# Nanobody design against a HicB family antitoxin

The target is a type II toxin-antitoxin system HicB family antitoxin from Photobacterium kishitanii.

Target sequence: MKYLYPVAIELGDEKTAYGVCFPDLDGCFTAGDTYDEALINAPDAIDMYLEDLADNGKTPPIPTKIEAHINDPEYVVFLWSIIEIDVSPYMGGQ

Starting nanobody, numbered sequentially along the chain: QVQLQESGGGLVQAGGSLRLSCAASGNIRSSDVFGWYRQAPGKERELVAGIASSGVAGYADSVKGRFTISRDNAKNTVYLQMNSLKPEDTAVYYCAVRRWDRGGGGGPIYYWGQGTQVTVSS

All structures and binding effects here are computed rather than measured, and may be mistaken.

## CDR3 and CDR2

The first candidate carries D101->P in the binder's CDR3, where the aspartate only grazes target A17. The short version for D101->P: likely better binding, so it becomes the reference. Proline touches A17 just as lightly, but the backbone of binder G103 gains a hydrogen bond to target D33, while binder V33 and A52 leave target V77. Proline may stiffen the loop, and it removes a negative charge near an acidic surface.

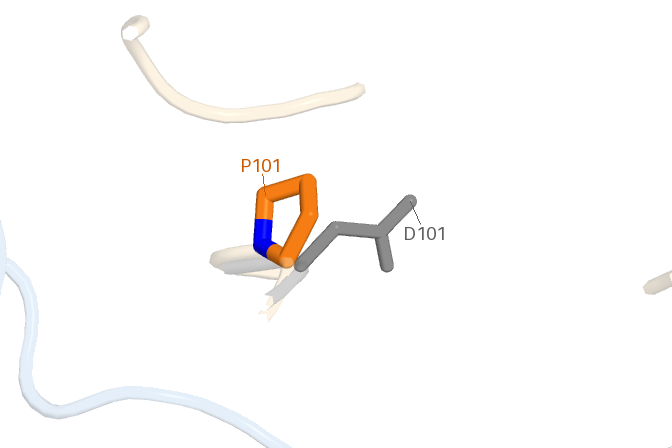
D101->P, with no target residue near enough to draw; close-ups show the old side chain in gray, the new in orange and target residues in blue. The close-ups each come from a single predicted structure, whose polar contacts are dashed; the text counts only contacts that most of the models share.

Next, V56->W in CDR2 is paired with P101->N. The old residues brush target V76 and A17, respectively. With these mutations, the binder is predicted to grip the target far worse, and the reference stays. No reliable binding pose emerges. Tryptophan may be too bulky, or the loop may miss its proline; the effects cannot be separated.

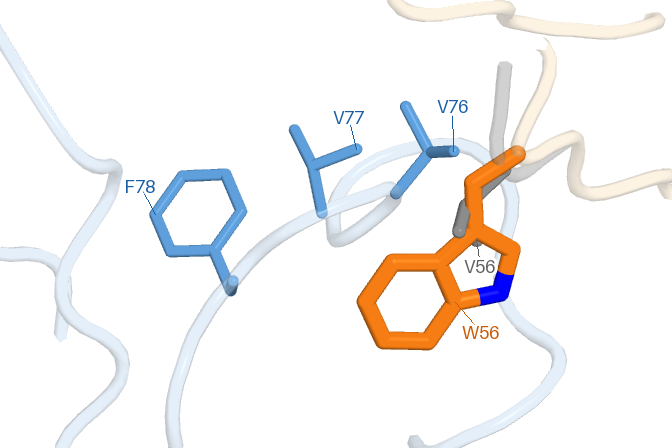
V56->W beside target V76, V77 and F78.

Y59->D and R98->N come together. Y59 in CDR2 lightly touches target N71 and P73, while R98 in CDR3 forms a salt bridge with target E10 and a hydrogen bond to the E74 backbone. When both are applied, contact with the target should weaken sharply, and they are dropped. The binder cannot be placed with confidence. Trading a positive charge for a negative one near these glutamates is a plausible cause.

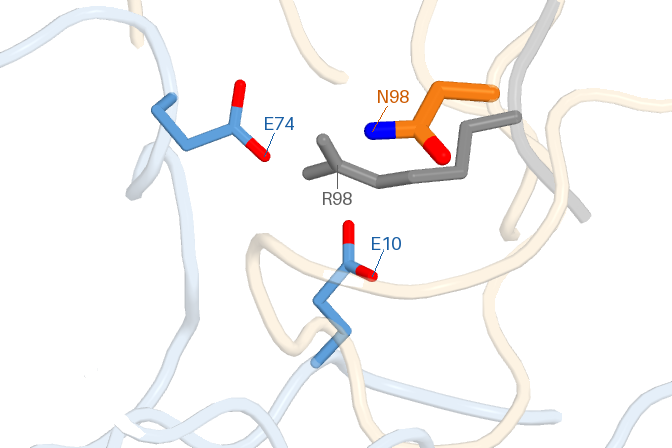
R98->N, laid onto the reference's pose, with target E10 and E74.

S54->R replaces a CDR2 serine that just reaches target F78. Predicted binding with S54->R worsens, so serine stays. The arginine finds no lasting partner, although binder V33 and A52 regain target V77 and binder R98 meets F78. The contacts do not clearly explain the decline.

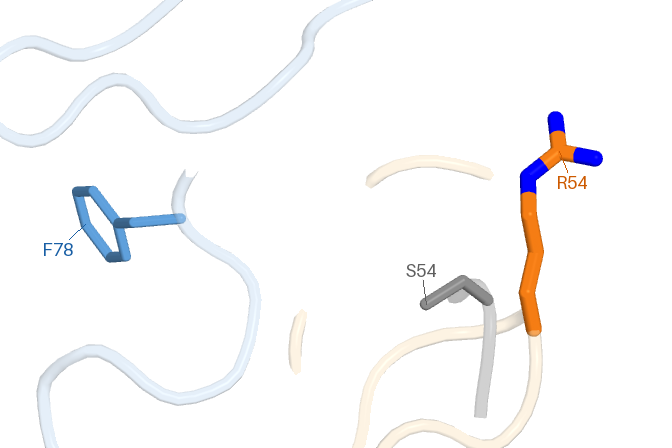
S54->R near target F78.

## CDR1 and CDR3 around the target's 11–17 loop

S31->L changes a CDR1 serine that rests on target G12 and hydrogen-bonds to T16 and, through its own backbone, to D13. S31->L is predicted to strengthen binding to the target and joins the reference. Leucine lies against target L11, G12 and D13. Covering this loop with a nonpolar side chain apparently outweighs the lost hydrogen bonds.

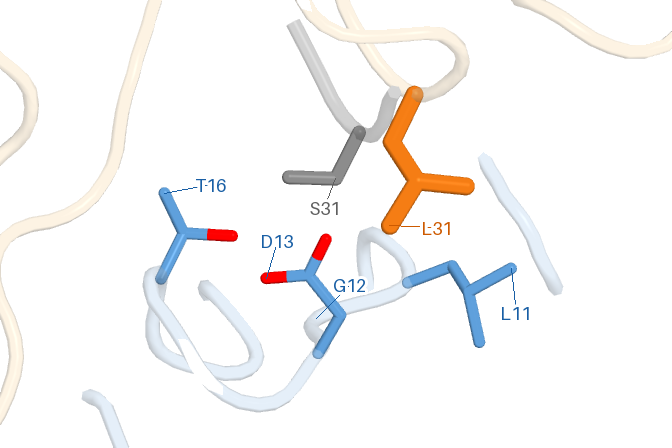
S31->L with target L11, G12, D13 and T16.

The next candidate combines V33->I in CDR1 with P108->I in CDR3. The valine sits against target E10 and V76, and the proline against F29. The interface after these mutations is plausibly far less stable, and neither is kept. The isoleucines retain those contacts, and I33 adds target F78. The contacts offer no explanation, though crowding or a changed loop shape could be responsible.

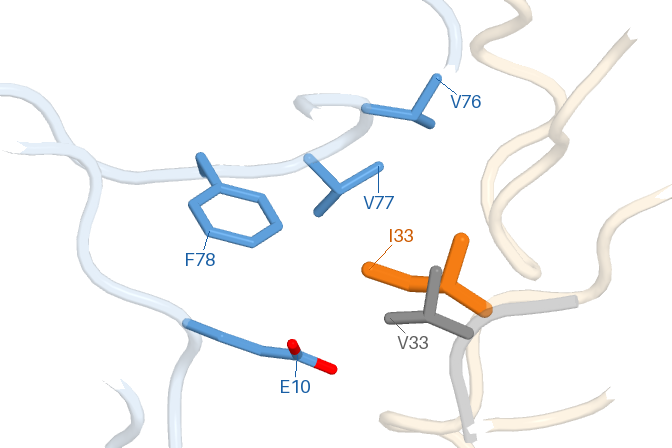
V33->I with target E10, V76, V77 and F78.

G50->V accompanies R102->H. G50 in CDR2 skims target P73 and V76. R102 in CDR3 lies along target residues 14–17, hydrogen-bonds to the backbones of D13, E14 and D33, and forms a salt bridge with D33. The short version for this pair: likely no change, and the reference stands. Valine settles on target V76, while histidine hydrogen-bonds to D33 and the backbones of D13, E14 and T16. Histidine may preserve enough of arginine's bonding, or the mutations may offset each other.

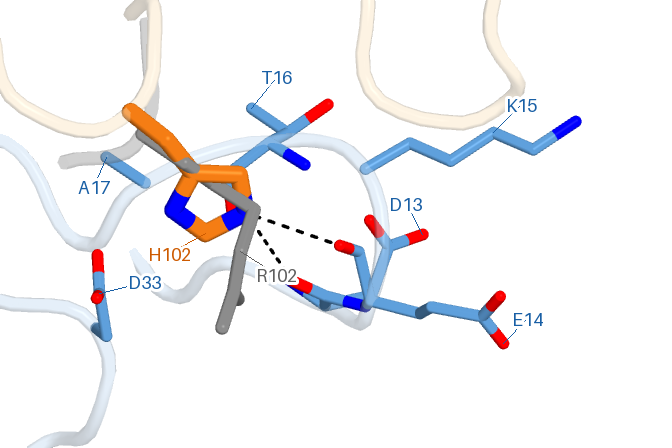
R102->H with target residues 13–17 and D33.

R29->Y and R102->K follow. R29 in CDR1 has a salt bridge to target D13 and a hydrogen bond to T16; R102 is anchored as just described. With both, the binder is expected to grip the target better, making this the new reference. Tyrosine leans on target K15, and lysine keeps hydrogen bonds to the D13 and D33 backbones. Binder S30 gains a hydrogen bond to D13, and binder L31 shifts from L11 to T16. CDR1 may fit the loop better, but neither mutation can be credited alone.

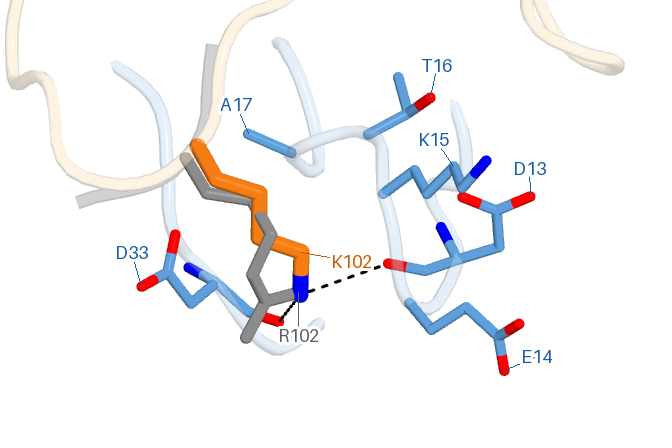
R102->K with target residues 13–17 and D33.

## The target's 70–78 stretch and central strands

G58->N adds a side chain where CDR2 passes lightly over target P73 and V76. When it is applied, the strength of contact with the target should stay about the same, and glycine is retained. Asparagine touches target residues 71–73 and V76 and hydrogen-bonds to the I70 and D72 backbones. Binder R98 and W100 both lose target F78, which may cancel that gain.

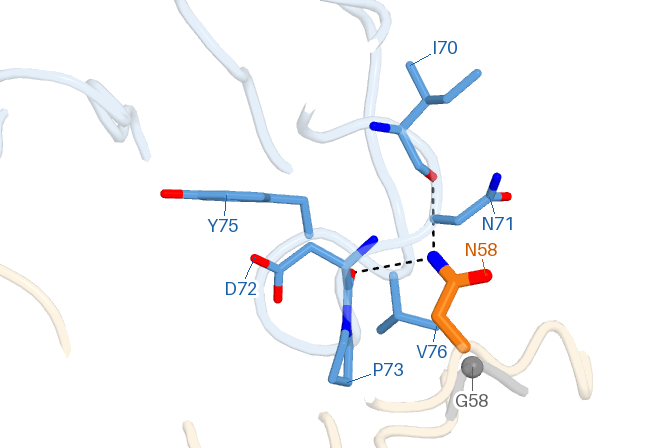
G58->N with target residues 70–73, Y75 and V76.

P108->L alters the CDR3 proline resting on target F29. Modelled binding with P108->L worsens, and the proline remains. Leucine still reaches F29, but binder W100 loses target F78 and binder K102 loses its bond to the D33 backbone. Proline probably helps shape the loop in a way that a nonpolar replacement cannot.

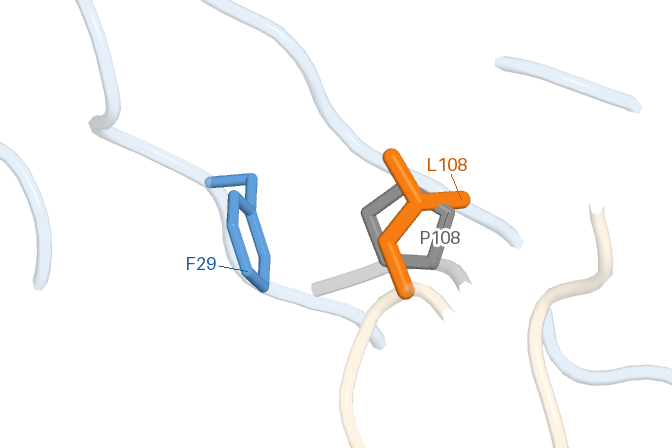
P108->L against target F29.

R98->A shortens the binder arginine that pairs with target E10, bonds to the E74 backbone and lies against F78. R98->A is predicted to weaken binding greatly and is discarded. The model finds no trustworthy pose. This single mutation suggests that the long, charged side chain is a main anchor.

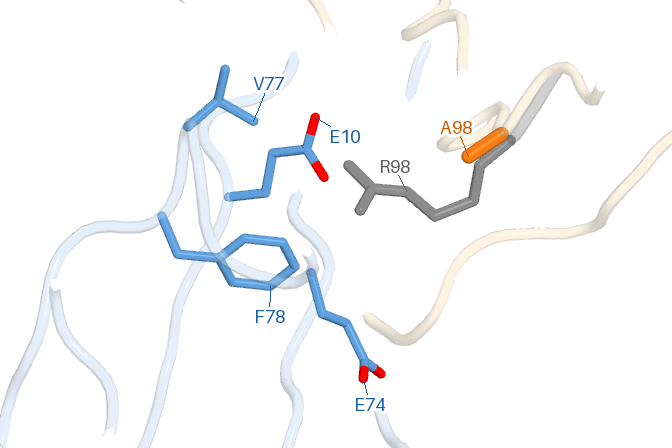
R98->A, laid onto the reference's pose, with target E10, E74, V77 and F78.

R98->K is then tried with P108->G, changing the same arginine and the proline on target F29. The interface after this pair is plausibly less stable, so the reference is unchanged. Lysine forms a salt bridge with target E74 instead of E10, and glycine has no persistent contact. Charge alone may not replace arginine, though a looser loop could also be the cause.

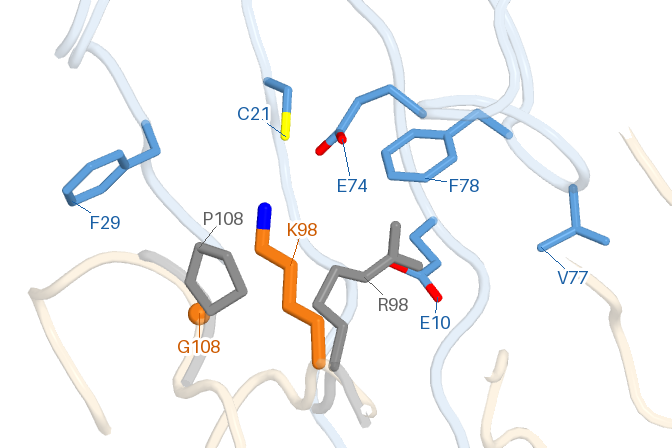
R98->K and P108->G with target E10, C21, F29, E74, V77 and F78.

W100->S replaces the CDR3 tryptophan that covers target A17, G19, V20, C21, F29 and F78. It also hydrogen-bonds to E10 and pairs backbone to backbone with A17. The short version for W100->S: likely much worse binding, and it is not adopted. Serine keeps the hydrogen bonds but gives up the nonpolar contacts, so the ring's broad surface seems to be what matters.

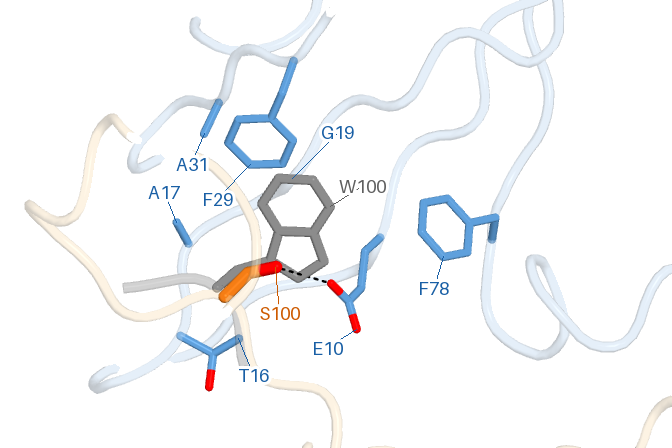
W100->S with target E10, T16, A17, G19, F29, A31 and F78.

W100->L is combined with G106->A, changing that tryptophan and a CDR3 glycine that grazes target F29, T30 and A31. With these, the binder is predicted to grip the target far worse, and both are set aside. Leucine reaches only target A17 and F29 and loses the E10 bond, while alanine holds no stable contact. Leucine is probably too small, although the alanine may contribute.

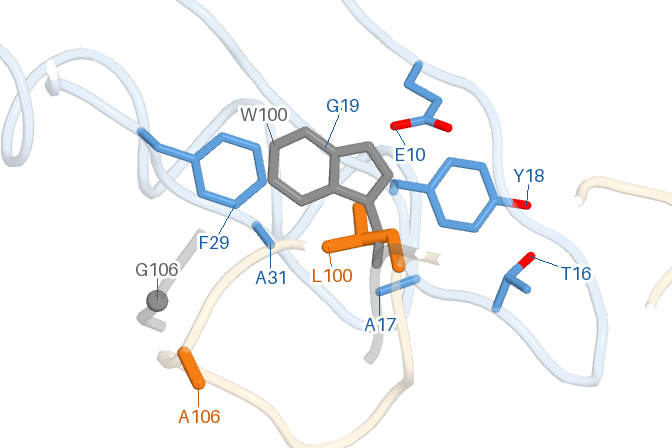
W100->L and G106->A with target E10, residues 16–19, F29 and A31.

## CDR3 near target F29 and D33, and CDR2 near P73

K102->R comes with G107->F. The binder's lysine bonds to the backbones of target D13 and D33, and its glycine only brushes F29. When both are applied, contact with the target should strengthen, and this candidate becomes the reference. Arginine regains target A17 and the bond to the E14 backbone, and phenylalanine rests against F29. Aromatic contact and extra hydrogen bonding could each help, but their shares are unknown.

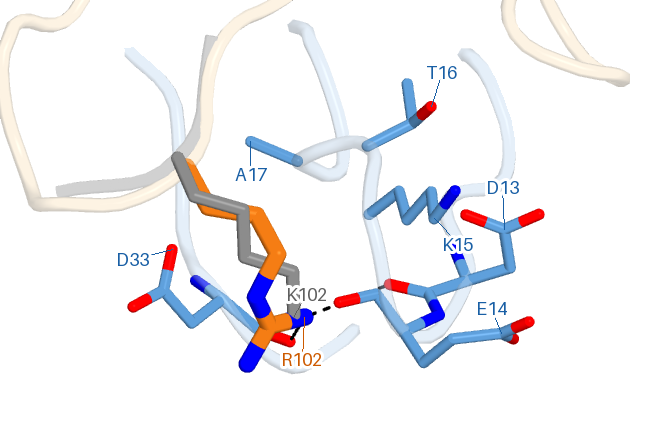
K102->R with target residues 13–17 and D33.

G58->P revisits the CDR2 glycine lying loosely by target P73 and V76. Computed binding with G58->P worsens, so it is left out. Proline meets target P73, but binder V33 and A52 lose V77 and binder R98 loses F78. Since asparagine is tolerated here, proline's backbone restriction is a likelier problem than simply having a side chain.

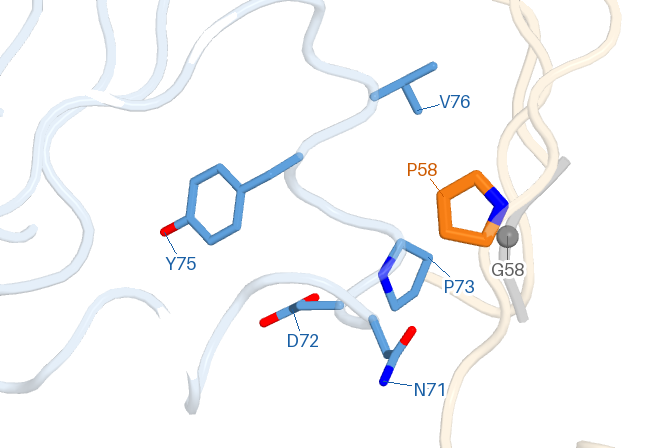
G58->P with target residues 71–73, Y75 and V76.

R102->Y swaps the binder arginine that bonds to the backbones of target D13, E14 and D33. R102->Y is expected to weaken binding to the target, and arginine is kept. Tyrosine still lies along target E14, K15, T16 and D33 but makes no hydrogen bonds. Arginine, lysine and histidine all bond to the backbone here, which suggests that filling the space is not enough.

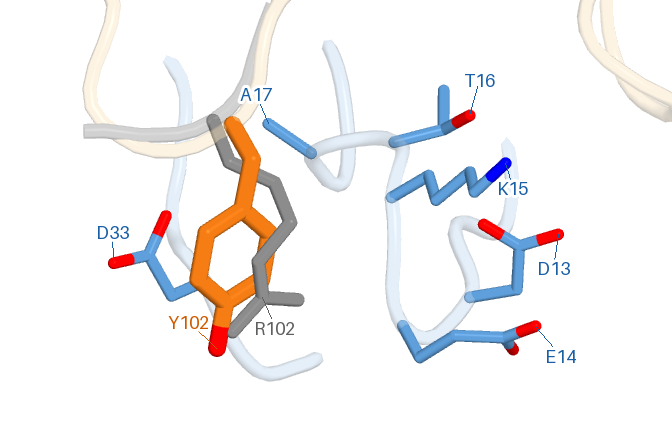
R102->Y with target residues 13–17 and D33.

G106->E changes a binder glycine that now forms a backbone-to-backbone hydrogen bond with target T30. The interface after G106->E is plausibly less stable, and the reference stays. The bond disappears, and glutamate merely skirts target F29, T30 and A31. Glycine may permit a close approach that a larger, charged residue hinders.

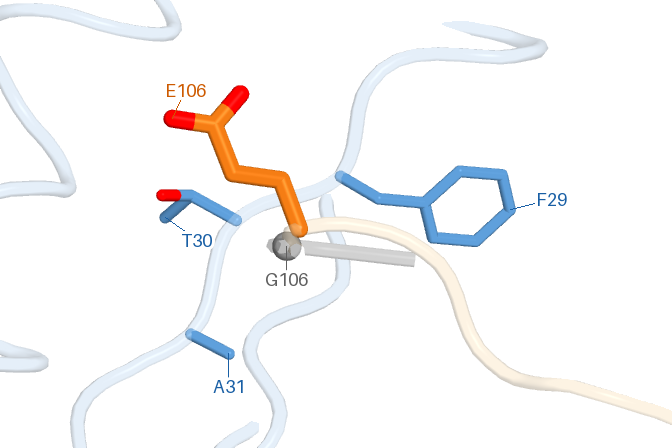
G106->E with target F29, T30 and A31.

W100->N puts a small polar residue in place of the binder tryptophan spanning target E10, A17, G19, C21, F29 and F78. The short version for W100->N: likely far worse binding, and tryptophan stays. Asparagine preserves the hydrogen bonds to E10 and A17 but nestles only against A17. As with serine, those bonds apparently cannot make up for the missing ring.

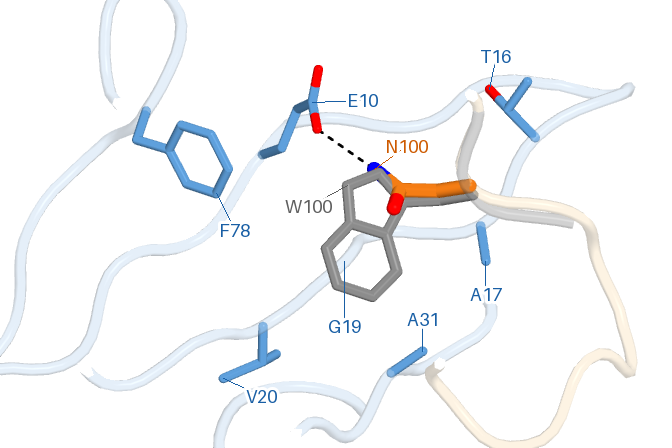
W100->N with target E10, T16, A17, G19, V20, A31 and F78.

## What the predictions favor

The best design carries R29->Y, S31->L, D101->P and G107->F, with position 102 back to arginine. It is predicted to bind far better than the start, and its interface is modelled with confidence.

Final sequence: QVQLQESGGGLVQAGGSLRLSCAASGNIYSLDVFGWYRQAPGKERELVAGIASSGVAGYADSVKGRFTISRDNAKNTVYLQMNSLKPEDTAVYYCAVRRWPRGGGGFPIYYWGQGTQVTVSS

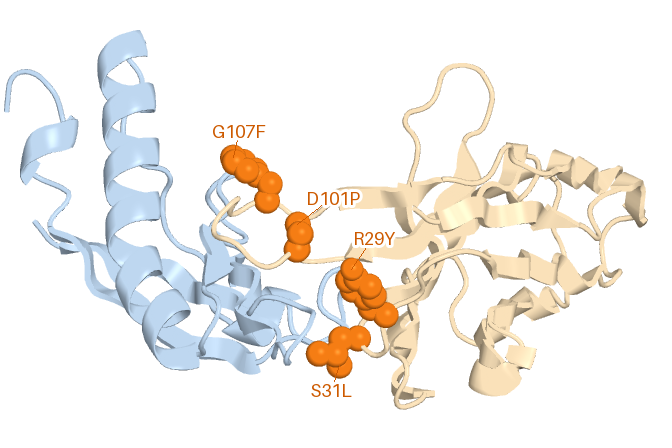
The final complex, with the target in pale blue, the binder in pale orange and side chains that differ from the start as orange spheres.

The predictions favor an interface built on CDR3. Binder position 98 calls for arginine to pair with target E10, and 100 for tryptophan's large ring over target G19, C21, F29 and F78. Position 102 suits a hydrogen-bond donor such as arginine, reaching the target backbone at D13, E14 and D33. Prolines at 101 and 108 and glycine at 106 appear to support the loop's shape.

Around this core, leucine at binder position 31 is favored over the target's 11–17 loop. Binder Y29 on target K15 and binder F107 on target F29 also fit, though each is tested only alongside another mutation.

The predictions argue against shrinking binder residues 98 or 100, replacing P108, and placing tyrosine at 102, glutamate at 106, proline at 58 or arginine at 54. None of the candidates that enlarge a CDR2 side chain improves predicted binding, even where new contacts form.